A tryptophan sits in a loop on the surface of flavin adenine dinucleotide synthase, the yeast-family enzyme that makes the cofactor FAD. It is broad, flat and mostly greasy, and the ground around it is mixed: aromatic and aliphatic side chains lie beside serines, glutamines and a scattering of charges. A 70-residue minibinder is docked here, and the question throughout is which of its side chains suit which part of that ground.

The target sequence: MQLSKAAEMCYEITNSYLHIDQKSQIIASTQEAIRLTRKYLLSEIFVRWSPLNGEISFSYNGGKDCQVLLLLYLSCLWEYFFIKAQNSQFDFEFQSFPMQRLPTVFIDQEETFPTLENFVLETSERYCLSLYESQRQSGASVNMADAFRDFIKIYPETEAIVIGIRHTDPFGEALKPIQRTDSNWPDFMRLQPLLHWDLTNIWSFLLYSNEPICGLYGKGFTSIGGINNSLPNPHLRKDSNNPALHFEWEIIHAFGKDAEGERSSAINTSPISVVDKERFSKYHDNYYPGWYLVDDTLERAGRIKN

The starting binder: MTPEEEAEKEYEEVKENLEKAKTLREKVLLAIDFALFVRKLIAKSGPKSFYRKFRFNIDGKEYEQIFYLN

Predicted structure:
Amino acid sequence: MQLSKAAEMCYEITNSYLHIDQKSQIIASTQEAIRLTRKYLLSEIFVRWSPLNGEISFSYNGGKDCQVLLLLYLSCLWEYFFIKAQNSQFDFEFQSFPMQRLPTVFIDQEETFPTLENFVLETSERYCLSLYESQRQSGASVNMADAFRDFIKIYPETEAIVIGIRHTDPFGEALKPIQRTDSNWPDFMRLQPLLHWDLTNIWSFLLYSNEPICGLYGKGFTSIGGINNSLPNPHLRKDSNNPALHFEWEIIHAFGKDAEGERSSAINTSPISVVDKERFSKYHDNYYPGWYLVDDTLERAGRIKN
Amino acid sequence: MTPEEEAEKEYEEVKENLEKAKTLREKVLLAIDFALFVRKLIAKSGPKSFYRKFRFNIDGKEYEQIFYLN
Repeated sequence: MQLSKAAEMCYEITNSYLHIDQKSQIIASTQEAIRLTRKYLLSEIFVRWSPLNGEISFSYNGGKDCQVLLLLYLSCLWEYFFIKAQNSQFDFEFQSFPMQRLPTVFIDQEETFPTLENFVLETSERYCLSLYESQRQSGASVNMADAFRDFIKIYPETEAIVIGIRHTDPFGEALKPIQRTDSNWPDFMRLQPLLHWDLTNIWSFLLYSNEPICGLYGKGFTSIGGINNSLPNPHLRKDSNNPALHFEWEIIHAFGKDAEGERSSAINTSPISVVDKERFSKYHDNYYPGWYLVDDTLERAGRIKN
Repeated sequence: MTPEEEAEKEYEEVKENLEKAKTLREKVLLAIDFALFVRKLIAKSGPKSFYRKFRFNIDGKEYEQIFYLN
């Protein structure tokens, strides 16, 4: 798919969500979250940094949060170039969408699931990402600041990086939407337009989009880190006495049972790799899907220390 | 307002919205978001017994969402 087509598709998805008139409380809350993210991107970020000349790179890891932000970022690029170019108030002279590929960076901090790696490759092709992948020795981990320092050496024009972090992430509470790196990091602006999103906003928008999401989320993961420190969320275990696991979503199961509407009513999760199927054999079918979890305080309960 | 009363109020609004929604995509989203809302409501309110069924008609088919906490 061409980047222009991916951006147009994301604009149409986002715009259709914003124009839902018959809305629940979560739809209304998610519309407000979208509007604020769009305000940061269109009114503050693209005014100050150009998406065209390598000043901005998108940090992408295949996780649910950066997936939401990628869809919104592409939507805002379409709006910025195509719609703003038709407005006489702006000095835009573009006859067509001016970008061929989206500058992106994947920080390979630790060994990850093959399912996630495959998803990142597939989405790189789907959304026309120009993906830089940081270097890591097999079995090792990498300091995040050092990995970004290596990236900046290769792409020294980079002034800002878009990051899908939320206030509920570790050390996220005090973050600001536009914020310089700490003094012991490479010098760039952190662009964090997703901070205000809660887990219900994330799931509502992702599931609405019908865009691919990493298959691990369908297997009970709600936070995906390294292969050695990530498990399905224990609060989603079906046979637990955990109160959060006593809730049944028959309507989702009923959509999955509709043979006439096959795949059109199913959640668009990426395939689980053969290696990961073998790894999960003892946990298979014991967990509700990741989007059953809505309590932000439990989001990382599947993350363990080795 | 009790969690049951809040869920029932939201359910009635969702039913009205379902009848007016124009696409299957919107109708499915309304049902999904209702489930997200009830689960968040119960988690926020703390554990007590909770048992409610909510029925939805989507494009001529009847569906149930069952929330059970004992």

That tryptophan is target Trp249. Near it lie target Phe247 and Glu248 in the same loop, Thr200, Ser204 and Tyr208 on a helix, and Val294 in another loop. A further stretch, Ile20 to Ile27, runs from loop into helix. The binder meets the site mostly with its second helix, helped by its first helix and a strand near its end. Everything here, shapes and outcomes alike, is computed by a structure prediction model; no experiment has checked it. Each variant is compared with the parent, the best design so far.

Is predicted binding lost with Glu26Asp, on the binder's second helix? Yes, it declines, and the parent stays. Glu26 rests against target Ile20. Asp keeps the negative charge but is shorter, so it may not reach Ile20 as well; the model gives it no settled position.

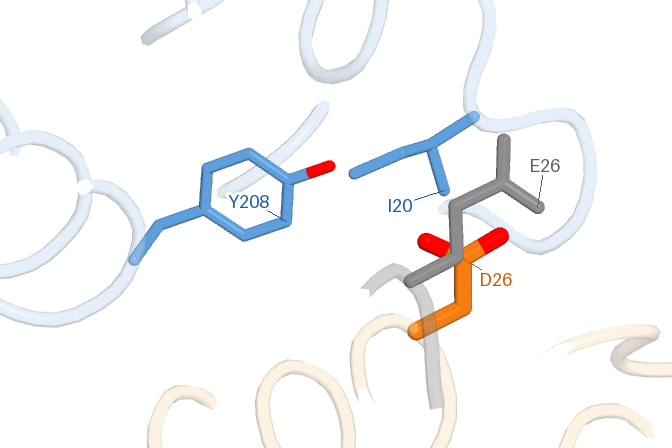
Glu26Asp on the binder, with target Ile20 and Tyr208; the old side chain is gray, the new one orange and the target's residues blue. Each close-up shows one of several predicted models, with close polar atoms joined by dashes; the description keeps to bonds found in a majority of the models.

How does the Lys20Thr variant, changed on the first helix, fare against the parent? It is predicted to fare about equally, so the change is not carried forward. Lys20 lies along target Gln22, while Thr20 hydrogen-bonds to it. Elsewhere, binder Lys22 gains a salt bridge with target Asp21, but Glu10 loses its contacts with Gln25 and Phe37 loses Ile26. These gains and losses may roughly cancel.

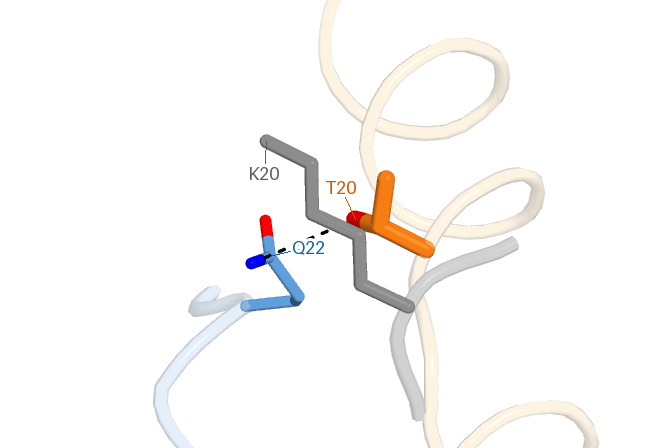
Lys20Thr on the binder, beside target Gln22.

Does Ile66Ala, on the binder's last strand, hurt or help predicted binding? It helps, and this variant becomes the parent. Ile66 only grazes target Phe247 and Glu248; Ala66 sits firmly against Glu248, and neighboring Tyr68 gains contact with target His246. A smaller side chain may let the strand settle closer here.

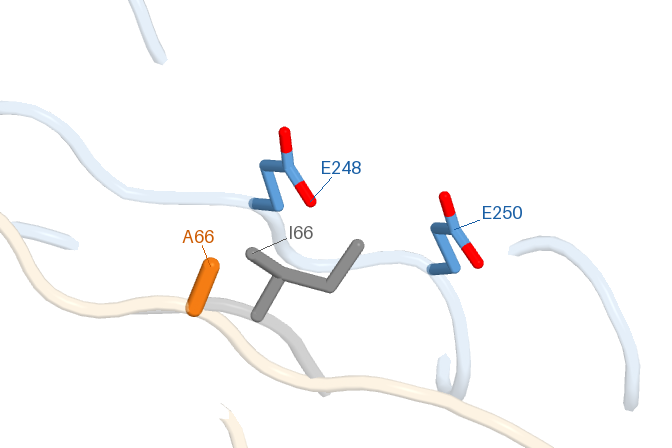
Ile66Ala on the binder, with target Glu248 and Glu250.

What happens to predicted binding when Glu10Met, Glu26Lys, Leu36Met and Tyr68Trp are made together? It erodes, and the parent stays. In the parent, Glu10 hydrogen-bonds to target Gln25, Glu26 touches Ile20, Leu36 nestles among Trp203, Ser204 and Val294, and Tyr68 meets His246. The model places none of the four replacements with confidence, so the blame cannot be divided among them.

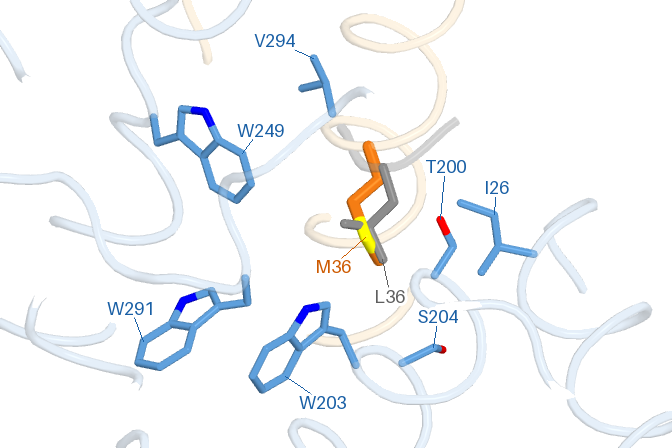
Leu36Met on the binder, with target Ile26, Thr200, Trp203, Ser204, Trp249, Trp291 and Val294.

Is predicted binding lost with Glu64Lys, on the last strand? Yes, heavily, and the parent stays. This is a puzzle: Glu64 lies near target Glu248, two negative charges that should repel, and a lysine might look like the natural remedy. The new side chain has no reliable position, and the contacts do not explain the drop.

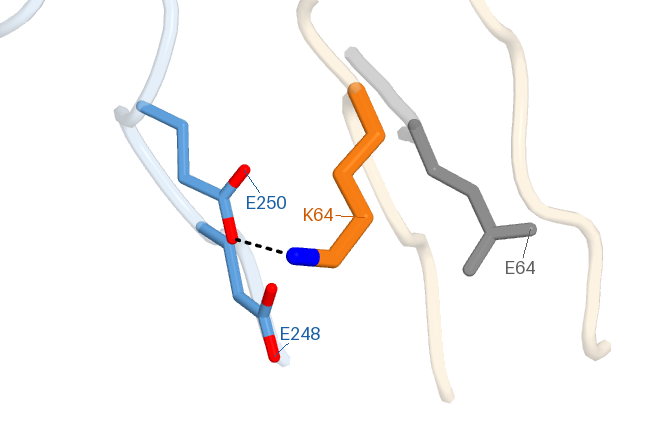
Glu64Lys on the binder, with target Glu248 and Glu250.

How does a variant with Leu36Phe, Phe37Trp, Ile42Val and Ala43Asn, all on the second helix, fare against the parent? It is predicted to fare better, and all four changes are carried forward. Phe36 keeps Leu36's neighbors and adds target Ile26, Thr200 and Trp249. Trp37 gives up Ile26 but adds a hydrogen bond to Gln25. Residue 42 has no steady contact before or after, and Asn43 holds Asp295 more loosely than Ala43 did. Arg39 and Lys40 both gain Val294, though Arg25 loses a hydrogen bond to the backbone of Tyr208. The larger aromatic surface at 36 is a plausible contributor, but the four changes are not separated.

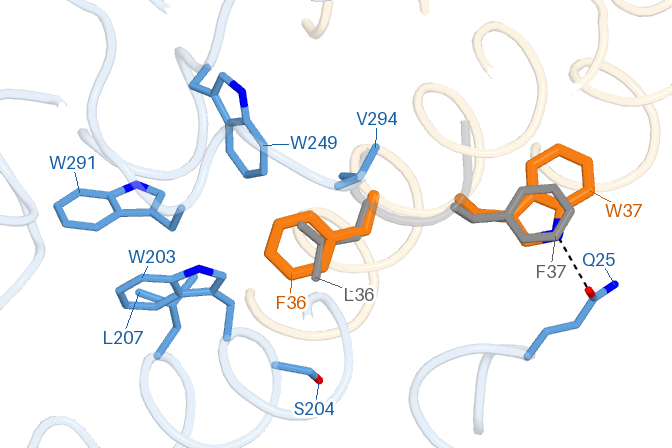
Leu36Phe and Phe37Trp on the binder, with target Gln25, Trp203, Ser204, Leu207, Trp249, Trp291 and Val294.

Do Ile32Asn, Lys40Met, Phe67Thr and Leu69Phe together hurt or help predicted binding? They hurt it badly, and the parent stays. Ile32 lies against target Trp249, Ile252 and Phe255; Lys40 pairs with Asp198 and touches Thr200 and Val294; Phe67 meets Phe247, and Leu69 meets Pro243. The variant puts polar side chains at two greasy contacts and removes a charge from a third position, any of which could matter. None of the new side chains is placed reliably.

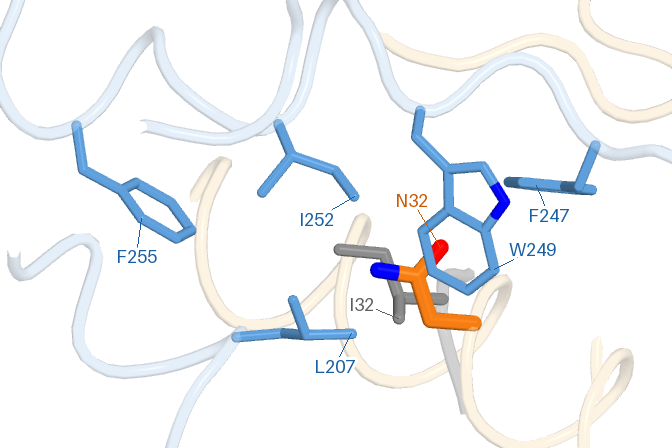
Ile32Asn on the binder, with target Leu207, Phe247, Trp249, Ile252 and Phe255.

What does Leu29Met, on the second helix, do to predicted binding? It erodes it, and the parent stays. Leu29 touches target Tyr17, Ile27, Ser204 and Tyr208; Met29 keeps only the last two. Arg25, Leu30 and Asp33 each pick up a contact, evidently without making up the difference. Methionine is greasy too, so the lost neighbors look like the likelier cause than any change in polarity.

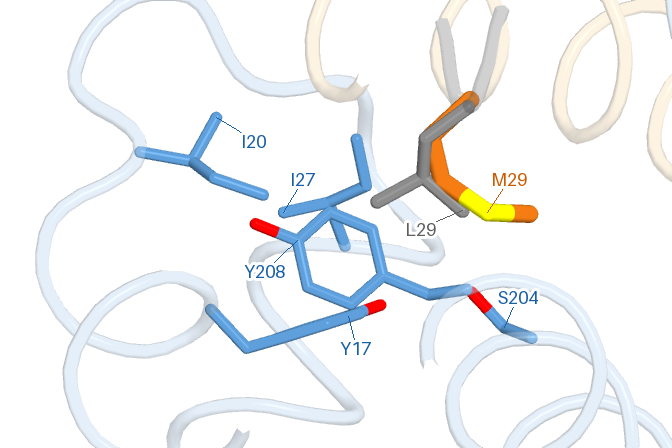
Leu29Met on the binder, with target Tyr17, Ile20, Ile27, Ser204 and Tyr208.

Is predicted binding lost with Lys40Tyr, farther along the same helix? Yes, by a wide margin, and the parent stays. Lys40 forms a salt bridge with target Asp198, hydrogen-bonds to Thr200 and lies against Val294. Tyrosine has no positive charge to offer Asp198, which may be part of the cost. Its position is uncertain.

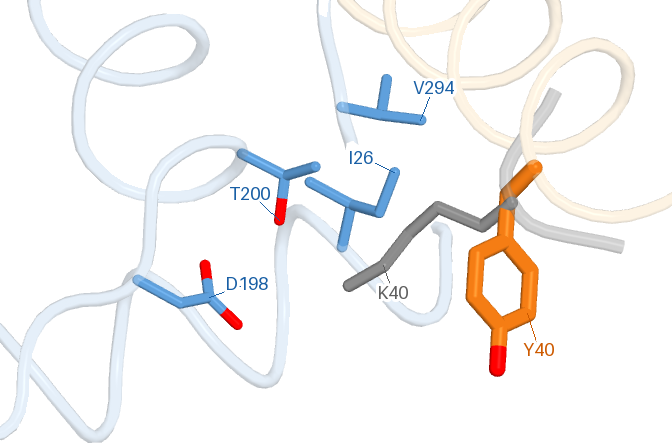
Lys40Tyr on the binder, with target Ile26, Asp198, Thr200 and Val294.

How does the Ile32Val variant fare against the parent? About equally, by prediction, so the parent stays. Val32 still meets target Trp249 but lets go of Ile252 and Phe255, as a smaller side chain might. Meanwhile Arg25 regains its hydrogen bond to the backbone of Tyr208, and Glu64 no longer crowds Glu248.

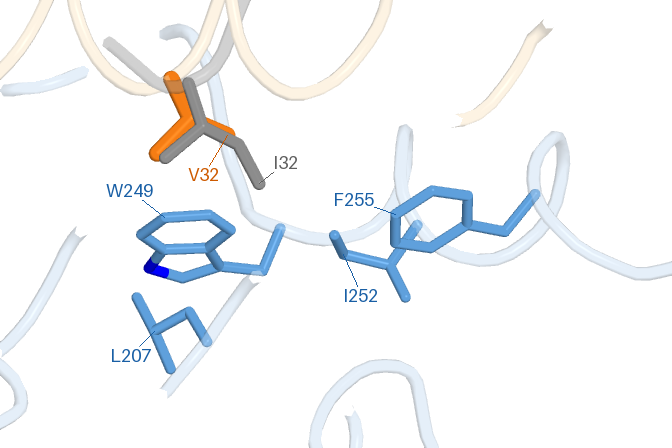
Ile32Val on the binder, with target Leu207, Trp249, Ile252 and Phe255.

Does Leu30Tyr, on the second helix, hurt or help predicted binding? It hurts it severely, and the parent stays. Leu30 touches target Lys23 and Ile27. Tyr30 meets Ile20, Gln22 and Ile27, with a hydrogen bond to the backbone of Gln22, and Arg25 gains two hydrogen bonds. Yet Asp33 swaps Ser204 for Ser24 and loses Ile26, and Lys40 loses its salt bridge with Asp198. The bulkier ring may disturb its neighbors; a longer contact list is no guarantee.

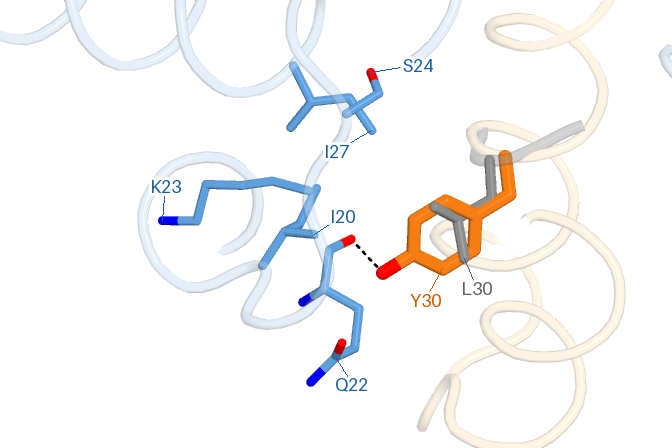
Leu30Tyr on the binder, with target Ile20, Gln22, Lys23, Ser24 and Ile27.

What does Lys22Val, in the loop between the binder's helices, do to predicted binding? It erodes it greatly, and the parent stays. Lys22 forms a salt bridge with target Asp21. Valine carries no charge and finds no steady partner, so losing that pairing is a reasonable explanation. Phe36 also loses Ser204.

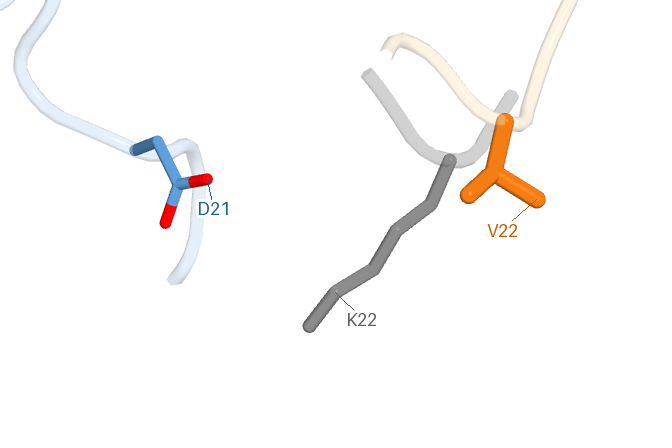
Lys22Val on the binder, beside target Asp21.

Is predicted binding lost when Glu10Arg, Arg25Lys, Asp33Glu and Trp37Phe come together? Yes, by a large measure, and the parent stays. Glu10 and Trp37 both hydrogen-bond to target Gln25, Arg25 lies on Tyr208, and Asp33 touches Ile26 and bonds to Ser204. Two changes keep their charge, one reverses it, and Phe37 cannot hydrogen-bond through its side chain. With no replacement confidently placed, no single culprit emerges.

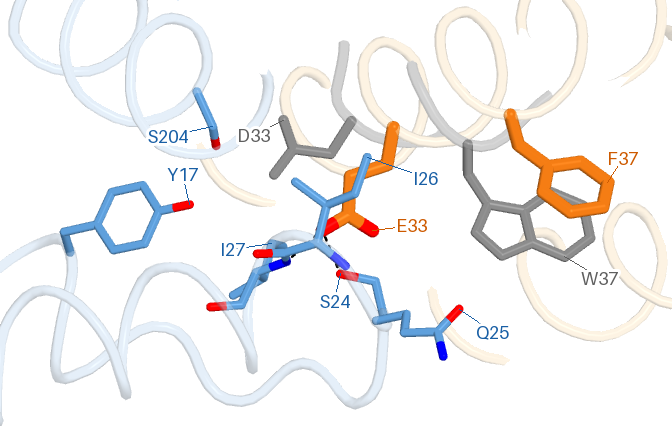
Asp33Glu and Trp37Phe on the binder, with target Tyr17, Ser24, Gln25, Ile26, Ile27 and Ser204.

How does the Gln65Glu variant, changed on the last strand, fare against the parent? It is predicted to fare worse, and the parent stays. Gln65 touches target Ile251; Glu65 shifts to Phe247, a greasy ring that offers a negative charge little. Arg25 gains a hydrogen bond to the backbone of Tyr208, while Phe36 loses Ser204 and Lys40 its bond to Thr200.

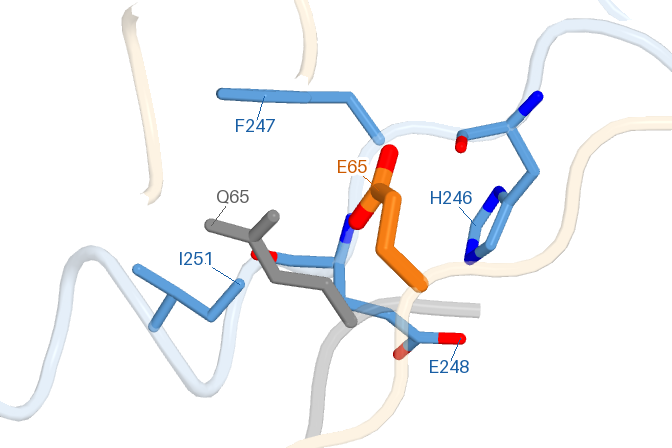
Gln65Glu on the binder, with target His246, Phe247, Glu248 and Ile251.

Does Arg25Thr, at the start of the second helix, hurt or help predicted binding? It hurts it badly, and the parent stays. Arg25 stretches across target Tyr208. Threonine is much shorter and uncharged, so it probably cannot cover that ring; the model is unsure where it goes.

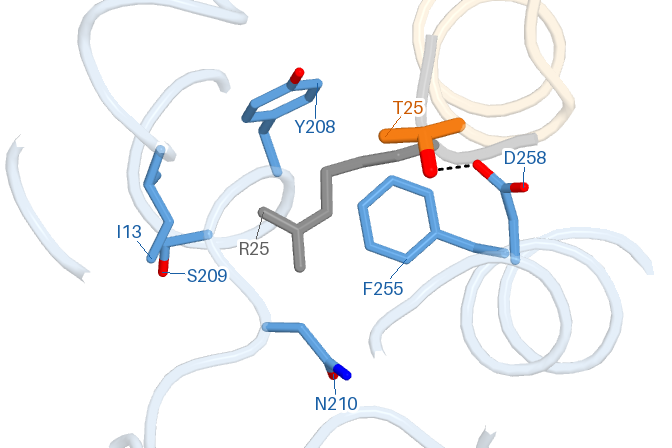
Arg25Thr on the binder, with target Ile13, Tyr208, Ser209, Asn210, Phe255 and Asp258.

What does Asn17Met, on the first helix, do to predicted binding? It boosts it, and this variant becomes the parent. Asn17 touches target Gln22 and hydrogen-bonds to the backbone of Lys23. Met17 gives up that bond but lies against both residues, perhaps because its longer, greasier side chain covers more of them. Nearby, Asp33 turns from Ser204 to Ser24, Leu30 trades Lys23 for Gln22, and Phe36 loses Trp203.

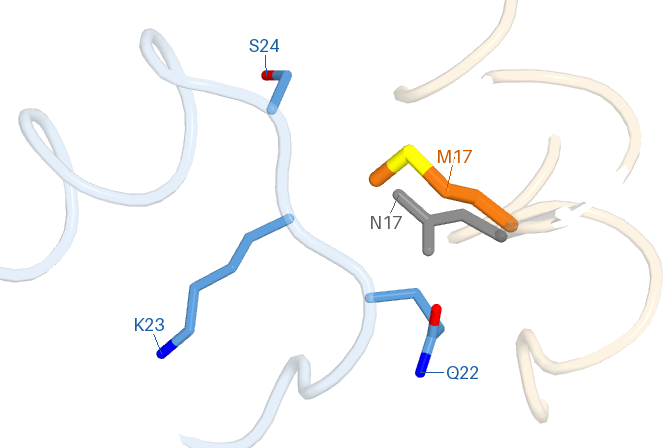
Asn17Met on the binder, with target Gln22, Lys23 and Ser24.

That last variant is the overall best, predicted to bind far better than the starting design. It carries Asn17Met, Leu36Phe, Phe37Trp, Ile42Val, Ala43Asn and Ile66Ala.

The final binder: MTPEEEAEKEYEEVKEMLEKAKTLREKVLLAIDFAFWVRKLVNKSGPKSFYRKFRFNIDGKEYEQAFYLN

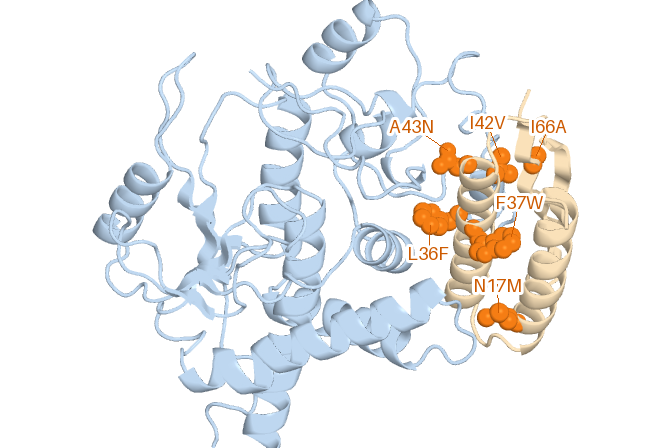
The whole final complex, with the target pale blue, the binder pale orange and the side chains that differ from the start shown as orange spheres.

What does this target want from a binder? The predictions favor a second helix that carries most of the interface. Its greasy face should keep leucine at 29 and 30, since methionine and tyrosine there do worse, and a branched aliphatic at 32, where isoleucine and valine fare alike beside Trp249. Phenylalanine at 36 appears in the best design, though its benefit is never tested apart from its companions.

Charge matters at particular spots. The predictions favor arginine at 25 over Tyr208, glutamate at 26 near Ile20, lysine at 22 facing Asp21, and lysine at 40. The last may do more than pair with Asp198, since the final model shows it mainly against Val294. On the first helix, a long greasy side chain at 17 suits Gln22 and Lys23, while position 20 tolerates either lysine or threonine. On the last strand, small is favored at 66 and neutral glutamine at 65; glutamate at 64 is best left alone, even though its surroundings do not say why.

What to avoid, on these predictions, is shortening the side chains at 25 and 26, removing the positive charge at 22 or 40, or assuming that a new hydrogen bond pays for disturbed neighbors.